User: The target is the gamma-glutamylcyclotransferase AIG2-like domain-containing protein from a Planctomycetaceae bacterium.

Target sequence: MESARALTTAEQLRQDAPMATPDQTCNPRTSPQGVFVYGTLQQGEERAGAWPRSPRSRQQATARGILFDLGPYPAMLPGNDLVGGEFCEITTLDMPATLQVLDHIEGYNQGDANLYERRVIACYLETGKTVSAYTYFLAQSDRTHALDKVAAGSDGIHRWRRGSLCRTTEQ

Starting antibody Fv, numbered sequentially along each chain: VH: EVQLVESGGGLVQPGGSLRLSCAASGYTFRRDIINWVRQAPGKGLEWVGWILTALDMPTYAADFKRRFTFSLDTSKSTAYLQMNSLRAEDTAVYYCAKLYYTRESTTQYLGVWGQGTLVTVSS VL: DIQLTQSPSSLSASVGDRVTITCSASQDIVMWLNWYQQKPGKAPKVLIYFASSLQSGVPSRFSGSGSGTDFTLTISSLQPEDFATYYCQQYNPNRWTFGQGTKVEIK

Modelled complex:
Amino acid sequence: MESARALTTAEQLRQDAPMATPDQTCNPRTSPQGVFVYGTLQQGEERAGAWPRSPRSRQQATARGILFDLGPYPAMLPGNDLVGGEFCEITTLDMPATLQVLDHIEGYNQGDANLYERRVIACYLETGKTVSAYTYFLAQSDRTHALDKVAAGSDGIHRWRRGSLCRTTEQ
Amino acid sequence: EVQLVESGGGLVQPGGSLRLSCAASGYTFRRDIINWVRQAPGKGLEWVGWILTALDMPTYAADFKRRFTFSLDTSKSTAYLQMNSLRAEDTAVYYCAKLYYTRESTTQYLGVWGQGTLVTVSS
Amino acid sequence: DIQLTQSPSSLSASVGDRVTITCSASQDIVMWLNWYQQKPGKAPKVLIYFASSLQSGVPSRFSGSGSGTDFTLTISSLQPEDFATYYCQQYNPNRWTFGQGTKVEIK
């Protein structure tokens, strides 16, 4: 019941949304095949109920940006650091309902000032493939200069947390 | 030791104003969410709103958006609740509370609370 | 905003009783629900977070269950120190709400 209603609502929202131009840093020839998550949406079991449909696959990925620590949440701004996260593959059929739910969670386009803004970005898979993905950047703020950066790990990648996929490297 | 101490409560006439303070210590104030919660005498808990300290970015419960304003003084690790156009129904104990969060999950709850400060609005 | 309705509003019970308190949400909140205990004159303290996870230092007689819109707090064998008011609270996503509370009194 909930999934069917979400899909209907997502179809209406997609029909009403303008055909937005993707971020120019992405390959404009490819429609996004998924979502890049770099924060609290990376976790596995605790987030299973948040997705209207489970992603078809999850894999580690990186994207270009600058990662900041807000305390309870991370935030990414445009930049050239490698930010680590997960690429969550979403079918074309499931994408509208997925974005509606994620937009709600991230506070994007909800009628108030946005905390995050949804954009399209290039996402680099461990396979060497580059794909387009939706992701959420921090909306502009006058206080960005005072934000704490998340430091890179030994591999040069900036990660908010270990992520559910990274748990395989535990001690 | 993580602590929150509210102050600034007292007696005020209807239509008046009052500013509450929440002084925080024992943790990194600039990476936090400070919540304001009130409780009228003999009544339940009511969420007033919160402020994301990293961005000085408030979120208010709908009933308070017009009359209440959150602010910060980061140099003093202090959050403020400015209350205007006070009404008798605003009589309550006002708490500030620190968010507990983890980077590994979506878990959030109010883990540390102040002692509360009483605001009485009476003619 | 998401409304939380607790049931019952109050109850009387004896030491050793099993107590069940429910919390119903007006919208699906997945597992993003906490339970707090408040004793008179004190600030609340969290008992259960993420619907079913027990906070450190909370006795195992407390448990939480449910997902979506219907949640339950259970005290398996009520103790004298458990007479208090219990609140559910949701945090999904930007606007938090509390249930109206359930007062547990000694019979």
């Amino acid at each position: 019941m909930e999934s069917a209603r979400a899909l209907t609502t997502a179809e209406q929202l997609r029909q009403d949304a303008p055909m937005a131009t993707p971020d120019q840093t992405c390959n404009p020839r490819t429609s996004p095949q998924g979502v890049f998550v770099y924060g609290t949406l990376q976790q596995g079991e605790e987030r299973a109920g948040a997705w209207p449909r489970s992603p078809r696959s999850r894999q580690q990925a990186t994207a270009r940006g600058i990662l900041f620590d807000l305390g309870p949440y991370p935030a990414m701004l445009p930049g050239n650091d490698l930010v680590g996260g997960e690429f969550c593959e979403i079918t074309t059929l499931d994408m509208p309902a997925t974005l509606q739910v994620l937009d709600h969670i991230e506070g994007y386009n909800q009628g108030d000032a946005n905390l995050y803004e949804r954009r399209v970005i290039a996402c680099y898979l461990e396979t060497g493939k580059t794909v387009s993905a939706y992701t959420y950047f921090l909306a502009q703020s006058d206080r960005t200069h005072a934000l704490d950066k998340v430091a890179a790990g030994s591999d040069g990648i900036h990660r908010w947390r270990r992520g559910s996929l990274c748990r395989t490297t535990e001690q | 030791e993580v602590q929150l101490v509210e102050s600034g409560g007292g007696l005020v006439q209807p239509g008046g104003s009052l500013r509450l303070s929440c002084a925080a210590s024992g943790y990194t104030f600039r990476r936090d969410i400070i919540n304001w919660v009130r409780q009228a005498p003999g009544k339940g808990l009511e969420w007033v709103g919160w402020i994301l300290t990293a961005l000085d970015m408030p979120t208010y419960a709908a009933d308070f958006k017009r009359r209440f304003t959150f602010s910060l003084d980061t140099s003093k690790s202090t959050a403020y609740l400015q209350m205007n156009s006070l009404r008798a129904e605003d009589t309550a104990v006002y708490y500030c509370a620190k968010l507990y969060y983890t980077r590994e999950s979506t878990t959030q709850y109010l883990g540390v609370w102040g002692q509360g400060t009483l605001v009485t609005v009476s003619s | 905003d998401i409304q939380l309705t607790q049931s019952p509003s109050s109850l009387s019970a004896s030491v050793g009783d099993r107590v069940t308190i429910t919390c119903s949400a007006s919208q699906d909140i997945v597992m993003w629900l906490n339970w707090y205990q408040q004793k008179p004159g004190k600030a609340p303290k969290v008992l259960i977070y993420f619907a079913s996870s027990l906070q450190s230092g909370v006795p195992s007689r407390f448990s939480g269950s449910g997902s979506g819109t219907d949640f339950t707090l259970t005290i398996s064998s009520l103790q004298p120190e458990d007479f208090a008011t219990y609140y559910c609270q949701q945090y999904n996503p930007n606007r938090w709400t509390f249930g109206q509370g359930t007062k547990v009194e000694i019979k």

All structures and binding outcomes here are predicted, not measured.

Do heavy-chain R31N, L52D, T53V and R103F together make a stronger binder, a weaker one, or no change?

Reply: A far weaker one, as predicted, with no reliable pose. In the starting design, heavy-chain R31 and R103 both form salt bridges with target D69, and heavy-chain L52 rests against target P72. Removing positive charges and adding a negative one probably suits this surface poorly. The starting design remains the parent.

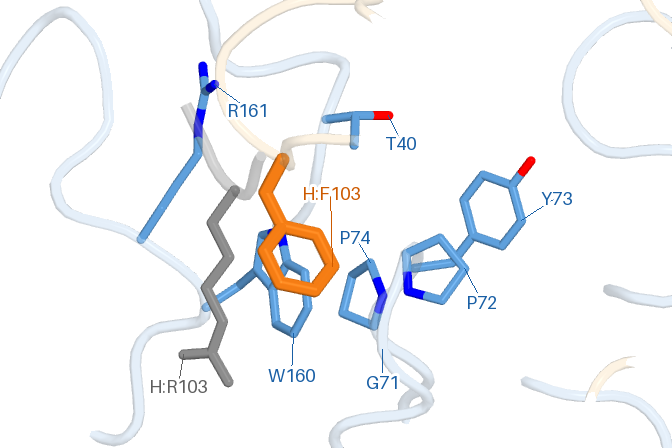
Heavy-chain R103F is overlaid on the parent's pose near target W160 and R161, with the old side chain gray, the new orange and target residues blue. Each close-up shows one of several predicted models, with close polar atoms joined by dashes; a bond that most other predictions lack is treated as absent in the text.

User: The variant with heavy-chain Y101W and light-chain N94K binds about as well as the parent. True or false?

Reply: False; it is predicted to bind better and becomes the parent. The tryptophan covers target G71 and P72, as the tyrosine does, and the lysine finds no steady partner, so their contacts don't explain the gain. The pose shifts, however, and heavy-chain T106 gains hydrogen bonds to target E46, which may help.

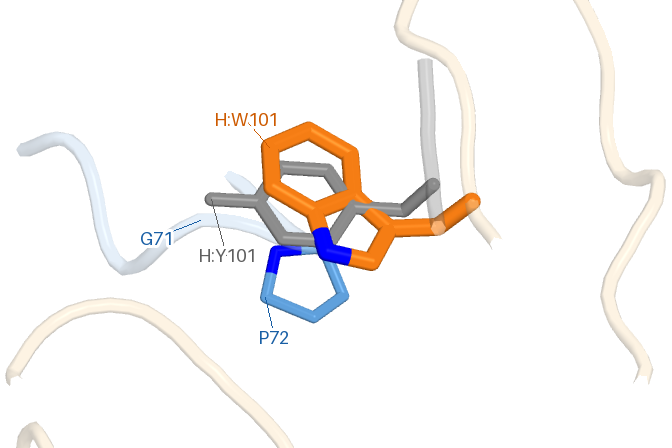
Heavy-chain Y101W is shown beside target G71 and P72.

User: Which binds more tightly, the parent or a variant with heavy-chain I33H, L52N, T102N and T106V?

Reply: The parent, by a wide predicted margin. The variant cannot be placed confidently. Polar groups replace the hydrophobic side chains touching target P72 and L70, while valine removes the hydroxyl beside target E46. Either change could hurt.

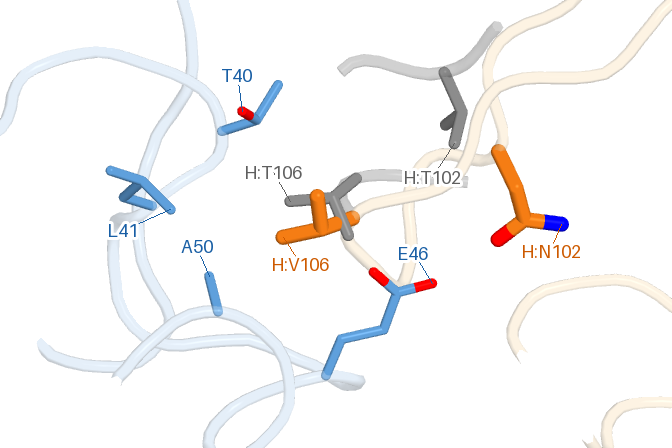
Heavy-chain T106V and T102N are overlaid on the parent's pose near target T40 and E46.

User: Is the effect of heavy-chain M57F, P58A and T106S with light-chain N92L positive, negative or null?

Reply: Positive for predicted affinity, and all four carry forward. Heavy-chain F57 spreads across target A113, N114 and L115, where methionine reaches only L115. Heavy-chain S106 keeps the bonds to target E46 and adds one to the backbone of T40. Light-chain L92 trades a hydrogen bond with target H104 for hydrophobic contact with I105, whose backbone now bonds to light-chain K94. Broader packing plausibly helps, though no edit is isolated.

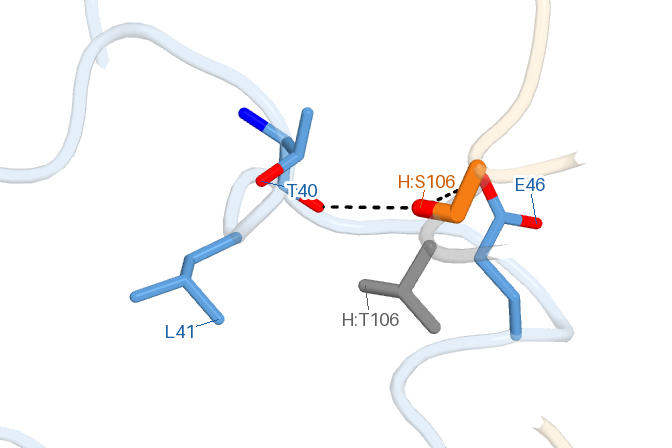
Heavy-chain T106S is shown with target T40, L41 and E46.

User: Would you label heavy-chain A54R with E104R beneficial, detrimental or neutral?

Reply: Detrimental to predicted binding. Heavy-chain R54 still touches target L70, adding a salt bridge to D148 and a hydrogen bond to A146, but heavy-chain S106 loses its bond to target T40. Heavy-chain R104 lies against the like-charged target R162. These mixed changes give no clear explanation.

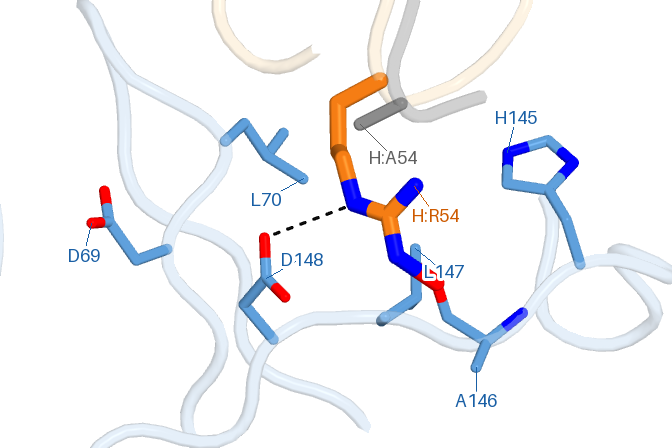
Heavy-chain A54R is shown among target L70, A146 and D148.

User: Which way does affinity move with heavy-chain I33L, A54P and L55V plus light-chain D28L?

Reply: Downward, in the prediction. Heavy-chain positions 54 and 55 both leave target L70, and position 33 loses target Y73. In the shifted pose, heavy-chain F57 also slips off target A113 and N114. New light-chain contacts with target H104 apparently fail to compensate.

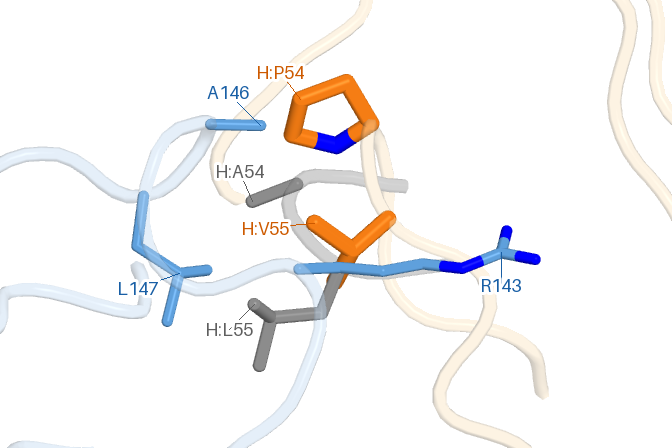
Heavy-chain L55V and A54P appear near target R143, A146 and L147, with the parent overlaid on the new pose.

User: How do you sort heavy-chain T28Y, L55G, D56Y and E104K: stronger, weaker or unchanged?

Reply: Weaker, as modelled. Glycine has no side chain to replace the leucine against target L70 and L147, and the other new residues at most graze the target. The pose moves, and heavy-chain R30 loses its salt bridge to target D148. Lost hydrophobic packing is a likely contributor.

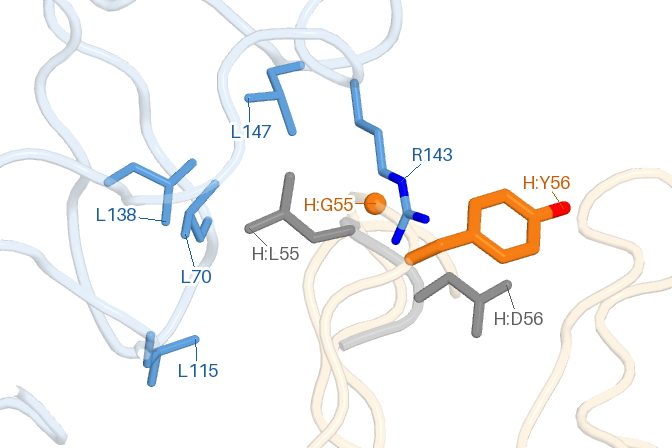
Heavy-chain L55G and D56Y are shown with target L70, R143 and L147.

User: Heavy-chain F57I and S106K with light-chain L92Y and R95K leave binding about equal. True or false?

Reply: False; predicted binding is worse. Isoleucine only brushes the target's L115 region, which the phenylalanine ring covers, and heavy-chain K106 loses serine's hydrogen bonds to target T40 and E46. Light-chain K95 preserves the salt bridge to target D112, but the pose shifts and heavy-chain R103 parts from target D69.

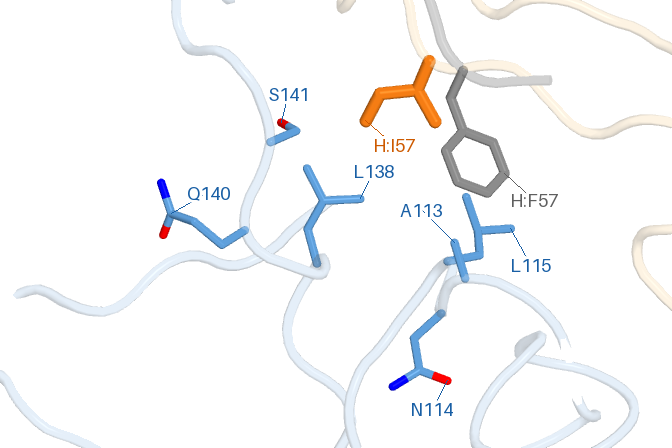
Heavy-chain F57I is shown beside target A113, N114 and L115.

User: Compare the parent with a variant carrying heavy-chain L55F, F57Y, L99F and S106L. Which binds more tightly?

Reply: The parent is predicted to bind far more tightly. The new aromatic residues keep or extend the old contacts, but leucine loses serine's hydrogen bonds, and in the altered pose heavy-chain Q108 lets go of target Y73. Extra bulk may disturb these polar contacts, although that doesn't fully explain so large a drop.

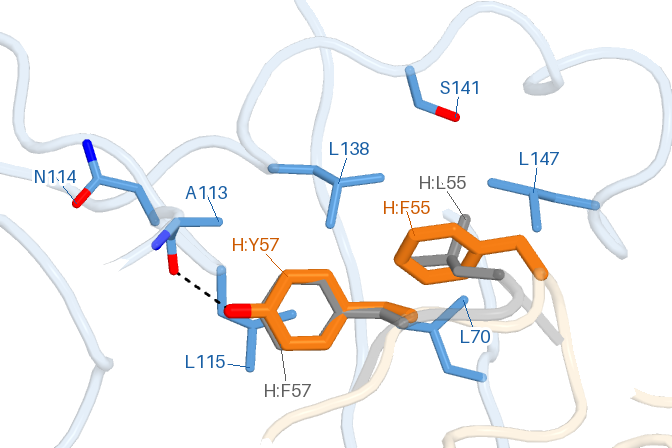
Heavy-chain L55F and F57Y are shown with target L70, A113, L115 and L147.

User: Do heavy-chain L55I, W101Y and S105R with light-chain K94Y have a positive, negative or null effect?

Reply: A negative one on computed affinity. In the current parent, light-chain K94 pairs with target E106 and bonds to the backbone of I105. The uncharged tyrosine does neither, lying against target G107 and Q110 as the pose shifts. Heavy-chain I55 also loses target L70, so the cost may be shared.

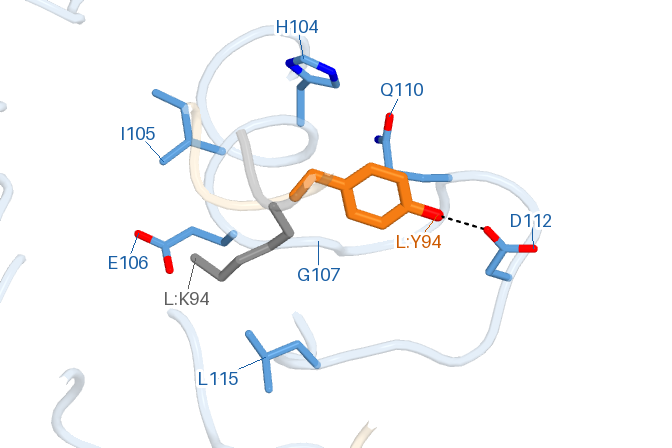
Light-chain K94Y is shown near target I105, E106, G107 and Q110.

User: Choose a label for heavy-chain R31H, L55V, L99Q and R103L: beneficial, detrimental or neutral.

Reply: Strongly detrimental in the prediction, which yields no dependable pose. As in the first variant, both arginines that pair with target D69 are gone, again suggesting that their charge matters. The leucines touching target L70 and P72 change too, so the cause remains uncertain.

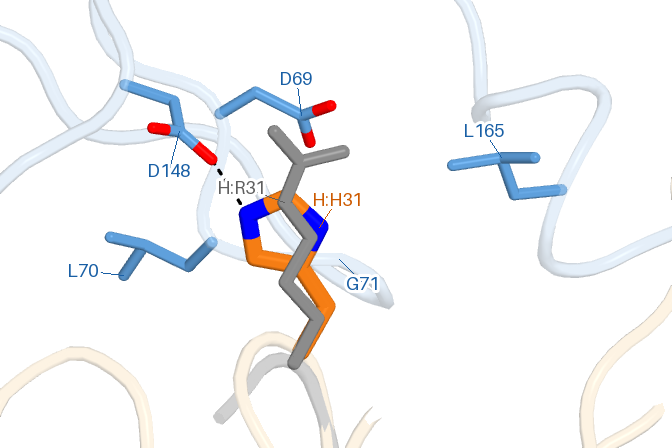
Heavy-chain R31H is shown with target D69 and D148.

User: Where does affinity go with heavy-chain R31E, A54L and S106L plus light-chain W32L?

Reply: It is expected to fall. Heavy-chain R31 bridges target D69 and D148, whereas glutamate puts a like charge near D148 and probably repels it. Heavy-chain L106 again lacks serine's hydrogen bonds, and light-chain position 32 moves from target I105 to E46 and R47 in a shifted pose.

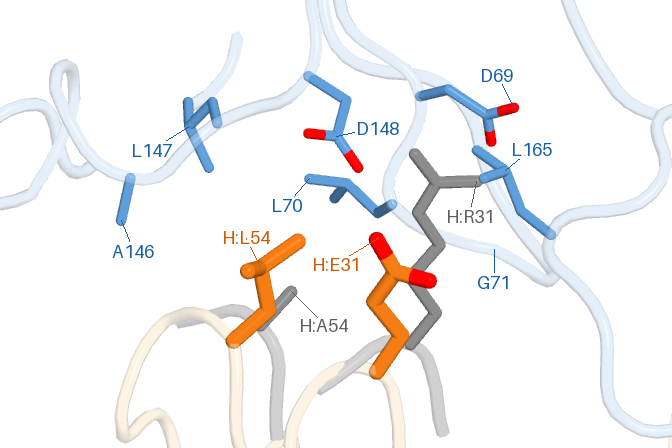
Heavy-chain R31E and A54L appear with target D69, L70, L147 and D148.

User: Is binding stronger, weaker or unchanged with heavy-chain R31K, W101Y and S106T plus light-chain P93T?

Reply: About unchanged, as predicted, so the parent stays. Lysine keeps the salt bridges to target D69 and D148, suggesting that either positive side chain serves. Tyrosine still covers target G71 and P72, heavy-chain T106 keeps a backbone hydrogen bond to target E46, and light-chain T93 still touches target H104.

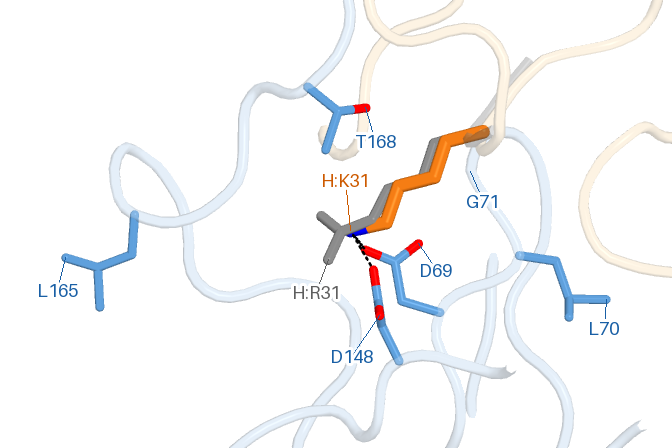
Heavy-chain R31K is shown with target D69, G71 and D148.

User: The heavy-chain E104R variant and the parent bind about equally. True or false?

Reply: False; the variant is predicted to bind better and becomes the parent. Glutamate hardly reaches target R161, while arginine lies against target E45, forming a salt bridge and a hydrogen bond between backbones. This lone edit earns the credit, probably through charge pairing. By inference, heavy-chain A54R is the liability in the earlier pair, where R104 meets target R162 instead.

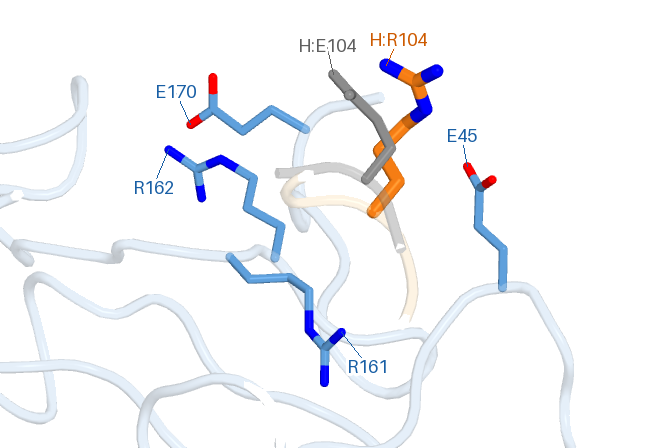
Heavy-chain E104R is shown with target E45, R161 and R162.

User: Which design is best overall, and what does this target want?

Reply: The best carries heavy-chain M57F, P58A, Y101W, E104R and T106S with light-chain N92L and N94K. It is predicted to bind far better than the start, with a confidently modelled interface.

Final design: VH: EVQLVESGGGLVQPGGSLRLSCAASGYTFRRDIINWVRQAPGKGLEWVGWILTALDFATYAADFKRRFTFSLDTSKSTAYLQMNSLRAEDTAVYYCAKLYWTRRSSTQYLGVWGQGTLVTVSS VL: DIQLTQSPSSLSASVGDRVTITCSASQDIVMWLNWYQQKPGKAPKVLIYFASSLQSGVPSRFSGSGSGTDFTLTISSLQPEDFATYYCQQYLPKRWTFGQGTKVEIK

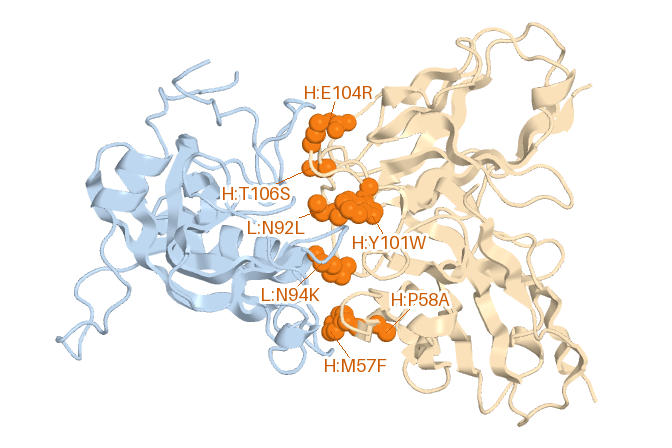
The final complex shows the target in pale blue and the binder in pale orange, with side chains that differ from the start as orange spheres.

The predictions favor positive side chains facing the target's acidic residues: heavy-chain 30, 31 and 103 at the target's D69 and D148 patch, heavy-chain 104 at target E45, and light-chain 94 and 95 at target E106 and D112.

They also favor fitted hydrophobic packing. Heavy-chain I33, L99 and an aromatic residue at 101 surround target P72, while heavy-chain L52, A54 and L55 cover target L70. Heavy-chain F57 spans target A113 to L115, and light-chain L92 meets target I105. For hydrogen bonds, serine or threonine at heavy-chain 106 suits target E46, and heavy-chain Q108 suits target Y73.

The cautions are tentative, since they come from grouped edits. On the heavy chain, the predictions argue against removing the positive charges at 31 and 103, making the packing residues polar, enlarging 54 or 106, or replacing L55.